Editing a minibinder against a class I SAM-dependent methyltransferase

A tyrosine on one helix of the target, a class I SAM-dependent methyltransferase, lay against two of the three helices of a 64-residue minibinder. All structures and outcomes described here were computed rather than measured, and the predicted effects on binding may be mistaken.

Target sequence: MDKYEETFETWNKVAHLYQEKFMDLDLYNETYDFICDSILKDNAKILDVGCGPGNITKYLLSKRPDFDILGIDISPNMIKLAKKNNPSARFNVLDIRNSNQIKSSFDGIICGFCLPYLSQNDCQNLIISCSNLLTENGLLYISFIEGNPEKSDFQTSSIGNRTYFYFHDLIELKNQLSKSGFTEQFILKTEYKRSENEKELHTILIVKKQSSL

Starting binder sequence: MAERELTPEDEATLAELRAEEEEMLAETDSPEVRKIIKLPVEAFLYGKRKGLSPHVTARMFFGI

Modelled complex:
């Protein structure tokens, strides 16, 4: 019993240590603030896709405690952490690729860094699913790493986990979004130097579902 | 396939990570907890060797 709690606490501690040391997470607060400022509806429904331990949900609720947030993630362990971190929000173990099981509509959908785990085809299906789940004028937030999709490959951590990692082409993503009726509202690009001659672009797009009326 | 060399700045960062790891390892004998404590150094080295950003390695090693 205490060993399971120690394992989760240790995982959370080292993950935050890594984020604080290497990631400028405050830069992304601007993107969450845009969501909070742009969705004027009281008690708006928000879906946090790939919510992990619930960090985005926690930030959103700190600014908009009225938001009705549902977080989903495929990891049962992450959902346990998210519930502990955000007792006032709801969290379910769910793969967004099975979104037809979601009966609610949302005023905002956050896909924070979930696209690296999705193929181009799954990403297209995600965009269509998000369009179907969003209310008119609802916002979709996506974040991804720009790169050559042909460079996508399996990555294996030292603990034996295998993950197929996908790079995404911005122009292709914008085309898919446009075809599903979305218009760009906000874009943020952050460069990370991989070496003196190589850069990696971390891109966040916020798009709006066009009203048919 | 191609491995990248650590810069002097990278070596300093690695030294800081190893010191923090060593401190945390001293607090537990649990094999599972010790594996988790080692992940930041492993993620840093993997990312530098493969030319991956911390955002990518955070996803790979921590799911965040």
């Amino acid at each position: 019993m205490d060993k399971y709690e120690e394992t989760f606490e240790t995982w959370n501690k080292v993950a935050h240590l890594y984020q604080e040391k290497f990631m400028d997470l405050d830069l992304y607060n601007e993107t969450y603030d845009f969501i909070c400022d742009s969705i004027l509806k009281d008690n708006a429904k928000i879906l946090d896709v790939g919510c992990g331990p619930g960090n985005i949900t926690k930030y959103l609720l700190s600014k908009r405690p009225d938001f009705d947030i549902l977080g989903i993630d495929i990891s049962p362990n992450m959902i346990k952490l998210a519930k502990k971190n955000n007792p006032s929000a709801r969290f379910n173990v769910l793969d967004i690729r099975n979104s037809n099981q979601i009966k609610s509509s949302f005023d905002g959908i956050i896909c924070g860094f979930c696209l690296p785990y999705l193929s181009q085809n799954d990403c297209q299906n995600l965009i269509i699913s998000c369009s179907n789940l969003l209310t008119e004028n609802g916002l979709l937030y996506i974040s991804f790493i720009e790169g050559n999709p042909e460079k996508s490959d399996f990555q294996t951590s030292s603990i034996g986990n295998r993950t197929y990692f996908y790079f995404h082409d911005l122009i292709e993503l914008k085309n898919q979004l446009s075809k599903s009726g979305f218009t760009e509202q906000f874009i943020l690009k952050t460069e990370y130097k991989r070496s003196e001659n190589e850069k990696e672009l971390h891109t966040i797009l916020i798009v709006k579902k066009q009203s048919s009326l | 396939m191609a491995e990248r060399e650590l810069t002097p700045e990278d070596e300093a960062t690695l030294a800081e990570l190893r010191a923090e790891e060593e401190e945390m390892l001293a607090e537990t004998d649990s094999p599972e907890v010790r594996k988790i404590i080692k992940l930041p150094v492993e993620a840093f080295l993997y990312g530098k060797r493969k030319g991956l950003s911390p955002h990518v390695t955070a996803r790979m090693f921590f799911g965040i």

That tyrosine was target Y18, and it met binder A43, T57, A58 and F62. Nearby, the binder's first helix lay across target K21 and F22, while its third reached toward target F113, Y117 and F165. Every edit below was made in the binder, and each variant was built on and compared with the reference, the best design up to that point.

1. R59I replaced an arginine in the third helix that packed against target F113 and Y117 and hydrogen-bonded to the backbone of target G112 and F113. In terms of predicted binding, R59I made the binder superior to the starting design, and the variant became the reference. The isoleucine rested on target P116 and F165 and kept a backbone hydrogen bond to target Y117, while binder P40 and E42 gained contacts. Burying a charge is costly, so a nonpolar side chain probably suited these aromatic surroundings better, even without the arginine's hydrogen bonds.

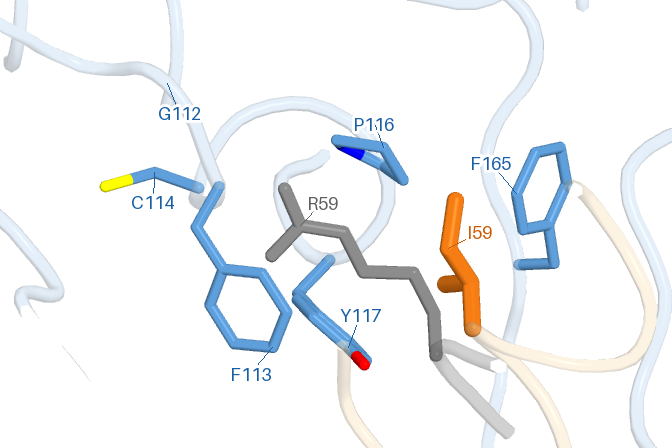
R59I near target G112, F113, P116, Y117 and F165, with the old side chain in gray, the new one in orange and target residues in blue. In every panel, a dashed line is a polar contact in that particular model; the discussion ignores those that don't recur across predictions.

2. L39M+A58L+F61Y changed a second-helix leucine lying on target W11 and I159, a third-helix alanine against target Y18 and Q19, and a third-helix phenylalanine on target Q155 and S157. The edits were predicted to leave the binder holding the target far less tightly, and were discarded. The variant could not be placed reliably on the target. Leucine may have crowded the alanine's space, but the effects of the three edits could not be separated.

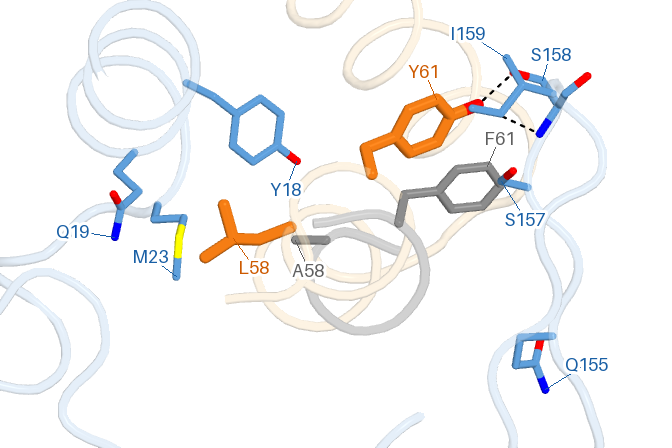
F61Y and A58L with target Y18, Q19, M23, Q155 and S157.

3. F62L removed a third-helix ring that lay against target V14, A15 and Y18. Against the target, it made for a worse binder in the prediction, so F62 stayed. The leucine reached only target Y18, and neighboring contacts were rearranged. The broad phenyl ring probably spanned this stretch of target helix in a way the smaller side chain could not.

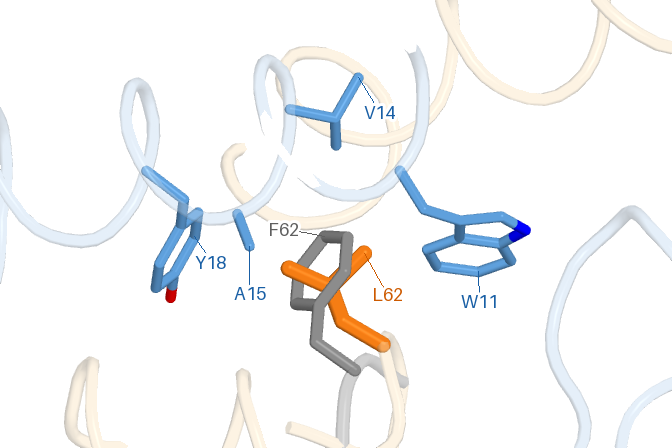
F62L beside target W11, V14, A15 and Y18.

4. K38R exchanged a second-helix lysine that had no lasting contact with the target. For this variant, the computed strength of binding persisted, and the reference was kept. The arginine found no steady partner either, as might be expected when one positive side chain replaces another away from the interface.

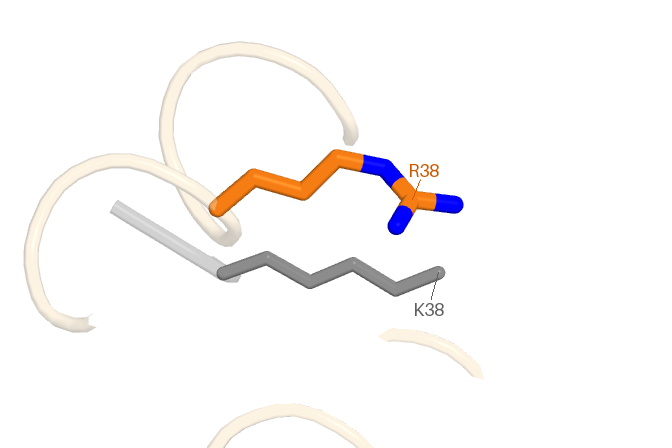
K38R, with no target residue near enough to be drawn.

5. P40G took away a second-helix proline that packed against target V14 and Y18. In terms of modelled binding, the variant was on par with the reference, and it was not adopted. Glycine only grazed target V14. Binder M24 lost its packing and binder F44 its backbone hydrogen bond to target Y18, but polar contacts appeared, including a salt bridge from binder E20 to target K21. Either the gains offset the losses or the lost contacts had contributed little.

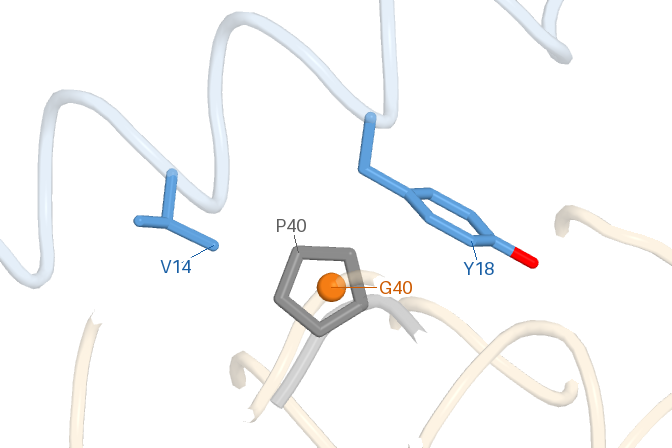
P40G next to target V14 and Y18.

6. F44Q+V56Q+A58F altered a second-helix phenylalanine on target F22, a third-helix valine against target F165 and E200, and the alanine beside target Y18 and Q19. The edits were expected to leave the binder attached much less tightly, and none was kept. No dependable binding geometry emerged. Two nonpolar contacts had turned polar and a small side chain had become bulky, any of which might have been responsible.

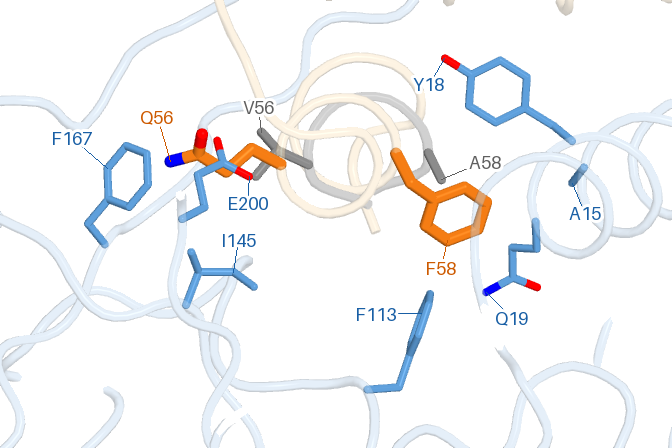
V56Q and A58F, superposed on the reference pose, with target A15, Y18, Q19, F113, I145 and E200.

7. L39I changed the leucine that sat against target W11 and I159. It made for a far worse predicted binder and was rejected. The model no longer settled on a position for the binder, although the two side chains are isomers. Isoleucine branches closer to the backbone, which may have spoiled the fit or disturbed the helix, but there were no reliable new contacts to confirm this.

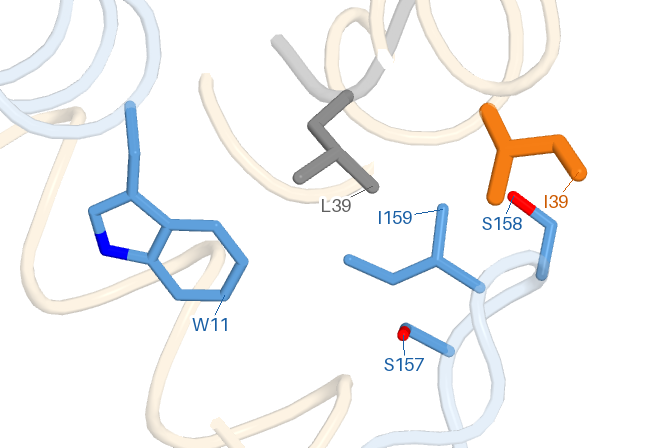
L39I, superposed on the reference pose, with target W11, S157, S158 and I159.

8. M24Q+I59R+F62L replaced a first-helix methionine on target K13 and V14, the isoleucine on target P116 and F165, and the ring on target V14, A15 and Y18. For this variant, the predicted strength of binding shrank sharply, and the reference stood. The arrangement of the complex became uncertain. Arginine at 59 and leucine at 62 had each been the poorer choice in single comparisons, so their costs may have added up; the share due to M24Q was unknown.

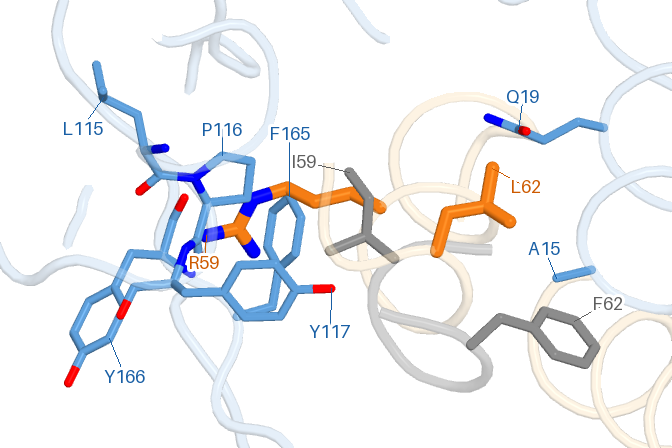
I59R and F62L, superposed on the reference pose, with target A15, Q19, P116, Y117 and F165.

9. I36M+A43G+F61H changed a second-helix isoleucine lying on target T7, T10 and W11, a second-helix alanine against target Y18, and the phenylalanine on target Q155 and S157. In terms of computed binding, the variant was far inferior to the reference and was dropped. It yielded no trustworthy model of the complex. Glycine can loosen a helix and histidine is more polar than phenylalanine, but no single edit could be blamed.

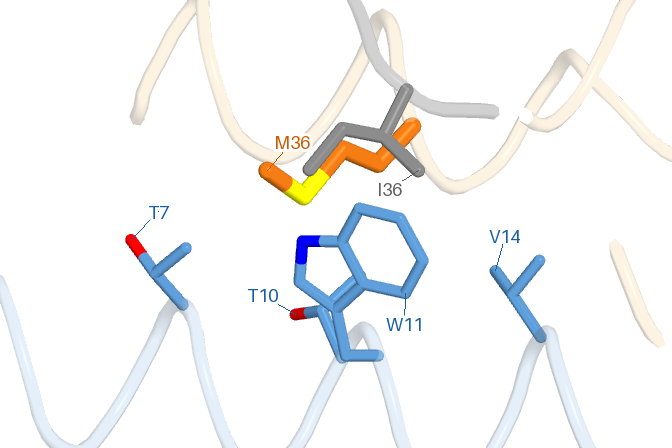
I36M against target T7, T10, W11 and V14.

10. K48A removed a second-helix lysine whose positive charge lay close to that of target R194. The edit was predicted to leave the binder gripping the target more tightly, and this variant became the reference. The alanine scarcely reached target R194, and binder E20 formed a salt bridge with target K21. Relief of charge repulsion was the likely reason, showing how a side chain can cost more than it contributes.

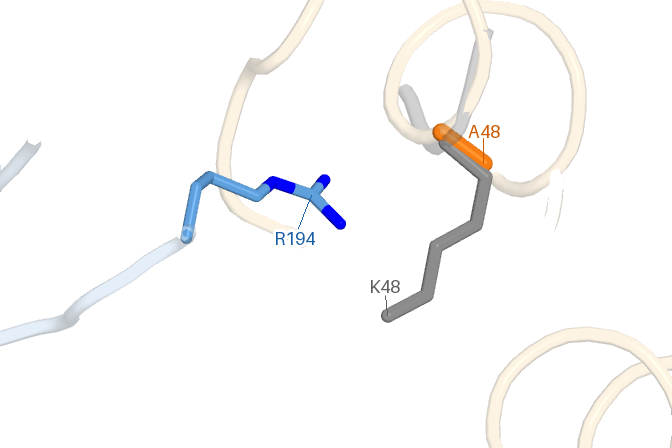
K48A near target R194.

11. F61L replaced the ring that rested on target Q155 and S157. Against the target, it made for a worse binder in the model, and F61 was retained. The leucine merely brushed target W11 and S157. Binder L39 lost its packing on target W11, and binder M60 its backbone hydrogen bonds to target Q155 and T163. The phenyl ring probably helped seat its neighbors as well as covering the target itself.

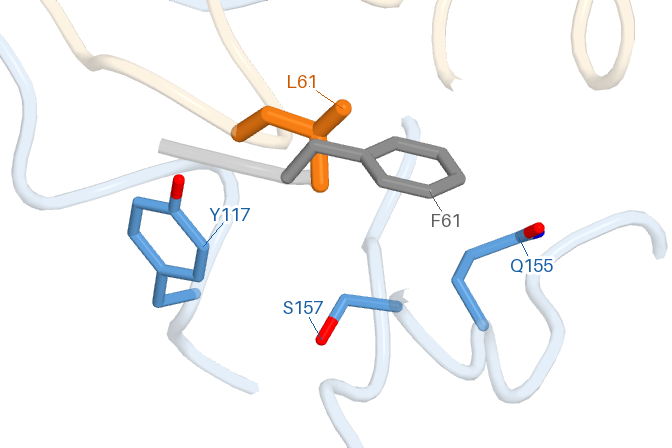
F61L with target Y117, Q155 and S157.

12. L17H+E42D+S53A altered a first-helix leucine on target K21 and F22, a second-helix glutamate hydrogen-bonded to target S158, and a loop serine hydrogen-bonded to target E200. For this variant, the expected strength of binding fell steeply, and the edits were set aside. No convincing bound arrangement was found. A more polar residue at 17, a shorter reach at 42 and a missing hydroxyl at 53 were all plausible causes.

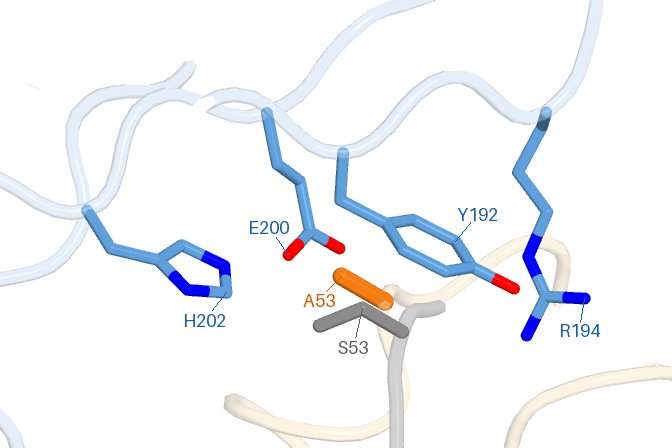
S53A, superposed on the reference pose, with target Y192, R194, E200 and H202.

13. V33K changed a second-helix valine that packed against target E6 and T10. In terms of predicted binding, the variant was level with the reference, which remained in place. Lysine packed against the same residues, presumably through its hydrocarbon stem, without forming a salt bridge to target E6. Elsewhere, binder I59 lost packing while binder I37, A58 and G63 gained contacts, apparently with little net effect.

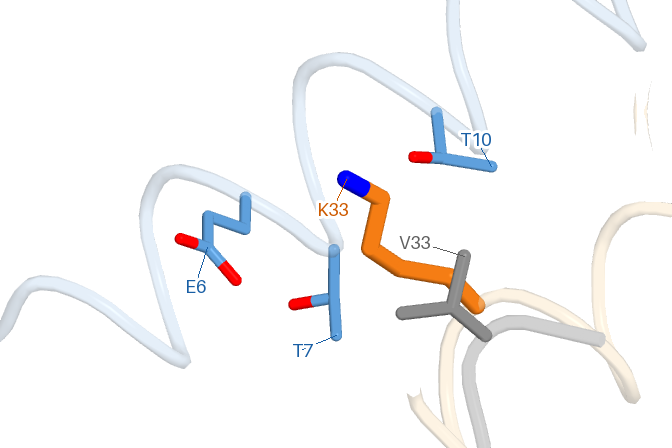
V33K beside target E6, T7 and T10.

14. D10N neutralized a first-helix aspartate that made only glancing contact with target R194. The edit was computed to leave the binder holding on about as tightly, and it was not carried forward. Asparagine had no stable partner on the target. The opposite charges had probably met too loosely to contribute much.

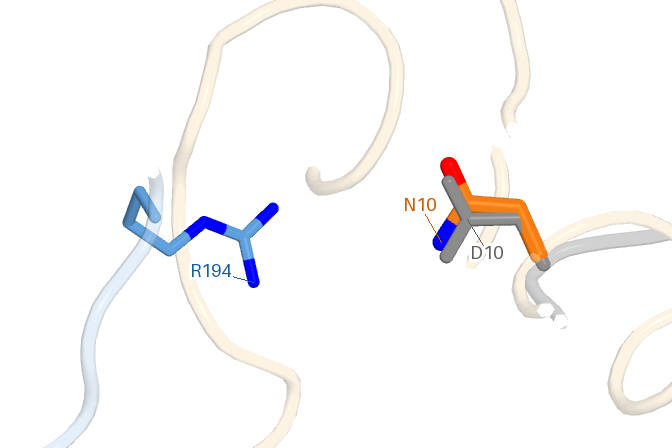
D10N near target R194.

15. E32Q+G51L+F62V changed a second-helix glutamate at the fringe of target T7, a loop glycine just touching target R194 and E200, and the ring covering target W11, V14, A15 and Y18. Together they made for a much worse predicted binder and were discarded. The binder's position on the target could not be established. Shrinking F62 had already been unfavorable, although leucine might also have strained a loop shaped around glycine.

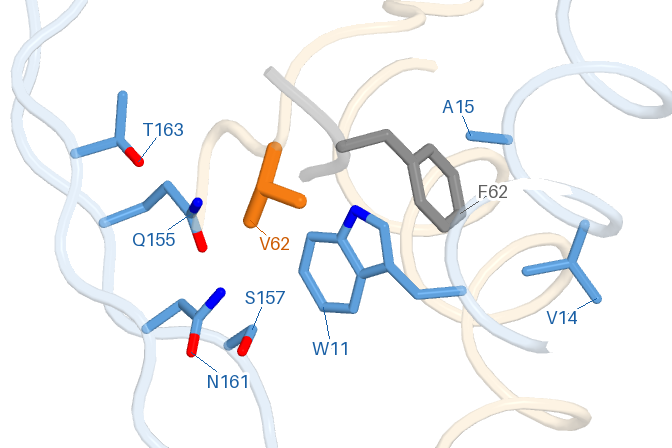
F62V, superposed on the reference pose, with target W11, V14, A15, Q155 and S157.

16. Y46F+V56I+I64Q replaced a second-helix tyrosine that hydrogen-bonded to target D153 and packed on target Q155, the valine on target F165, and the terminal isoleucine against target A15 and Q19. For this variant, the predicted strength of binding grew, and it became the reference. Binder F46 packed on target Q155 and F165, and binder I56 on target F113, I145 and H202. Binder Q64 occupied a new site against target M23 and I56, hydrogen-bonding to target Y32 and, through its backbone, to target N55. Binder K50 and L52 also gained packing, while binder L39 lost contact with target W11. Fuller nonpolar packing and a polar anchor at the terminus may both have helped, but no edit was tested alone.

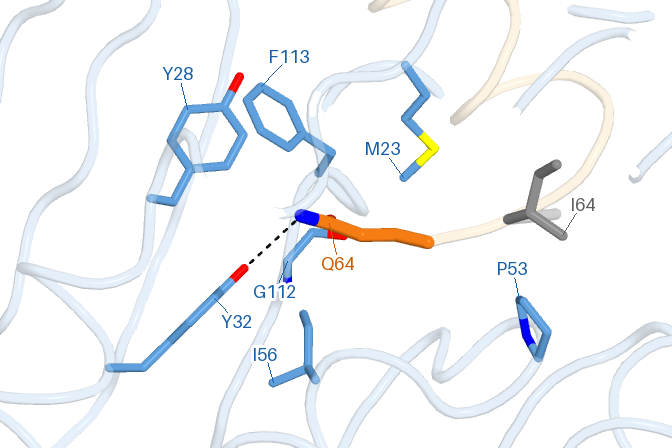
I64Q, with the old binder superposed on the new pose, among target M23, Y28, Y32, P53 and I56.

17. F44A removed the ring that packed against target Y18 and F22, at a position whose backbone also hydrogen-bonded to target Y18. In terms of modelled binding, the variant was far inferior to the reference and was rejected. It had no well-defined place on the target. Alanine retains the backbone groups, so the likely loss was the aromatic packing, perhaps along with support for the binder's own fold.

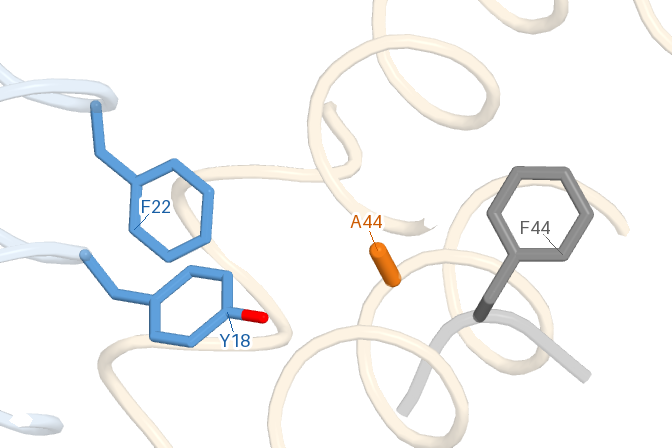
F44A beside target Y18 and F22.

The best design overall was variant 16, which carried Y46F+K48A+V56I+R59I+I64Q. It was predicted to bind far better than the starting design, with a confidently modelled interface.

Final binder sequence: MAERELTPEDEATLAELRAEEEEMLAETDSPEVRKIIKLPVEAFLFGARKGLSPHITAIMFFGQ

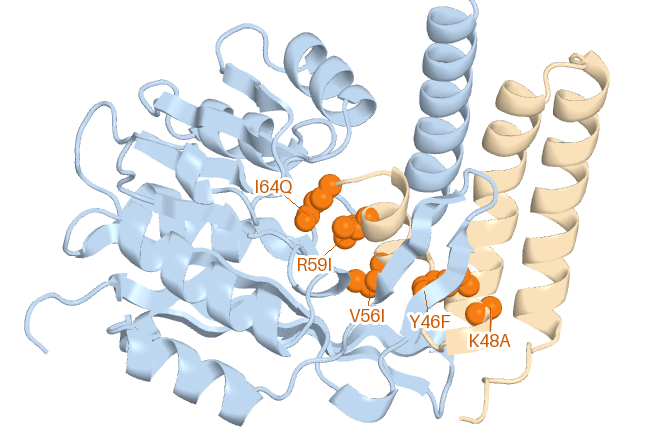
The whole final complex, with the target in pale blue, the binder in pale orange and the side chains that differ from the start as orange spheres.

Against this target, the predictions favored phenylalanine at binder 44, against target Y18 and F22; at 62, across target W11, A15 and Y18; and at 61, which lay on target Q155 and S157 and finally on T163. They favored leucine over isoleucine at binder 39, beside target I159, isoleucine over arginine at 59, near target F113, and alanine over lysine at 48, near target R194. Phenylalanine at binder 46, isoleucine at 56 and glutamine at 64 were favored as a set. The tested edits at binder 10, 33, 38 and 40 made little difference.

With less certainty, since these positions changed only in combinations, the predictions favored keeping alanine at binder 43 and 58 against target Y18, nonpolar packing at 17, 24 and 36, and the hydrogen bonds from binder E42 and S53 to target S158 and E200. They weighed most clearly against shrinking the three phenylalanines, moving the branch point at binder 39, and placing a positive charge at binder 48 or 59.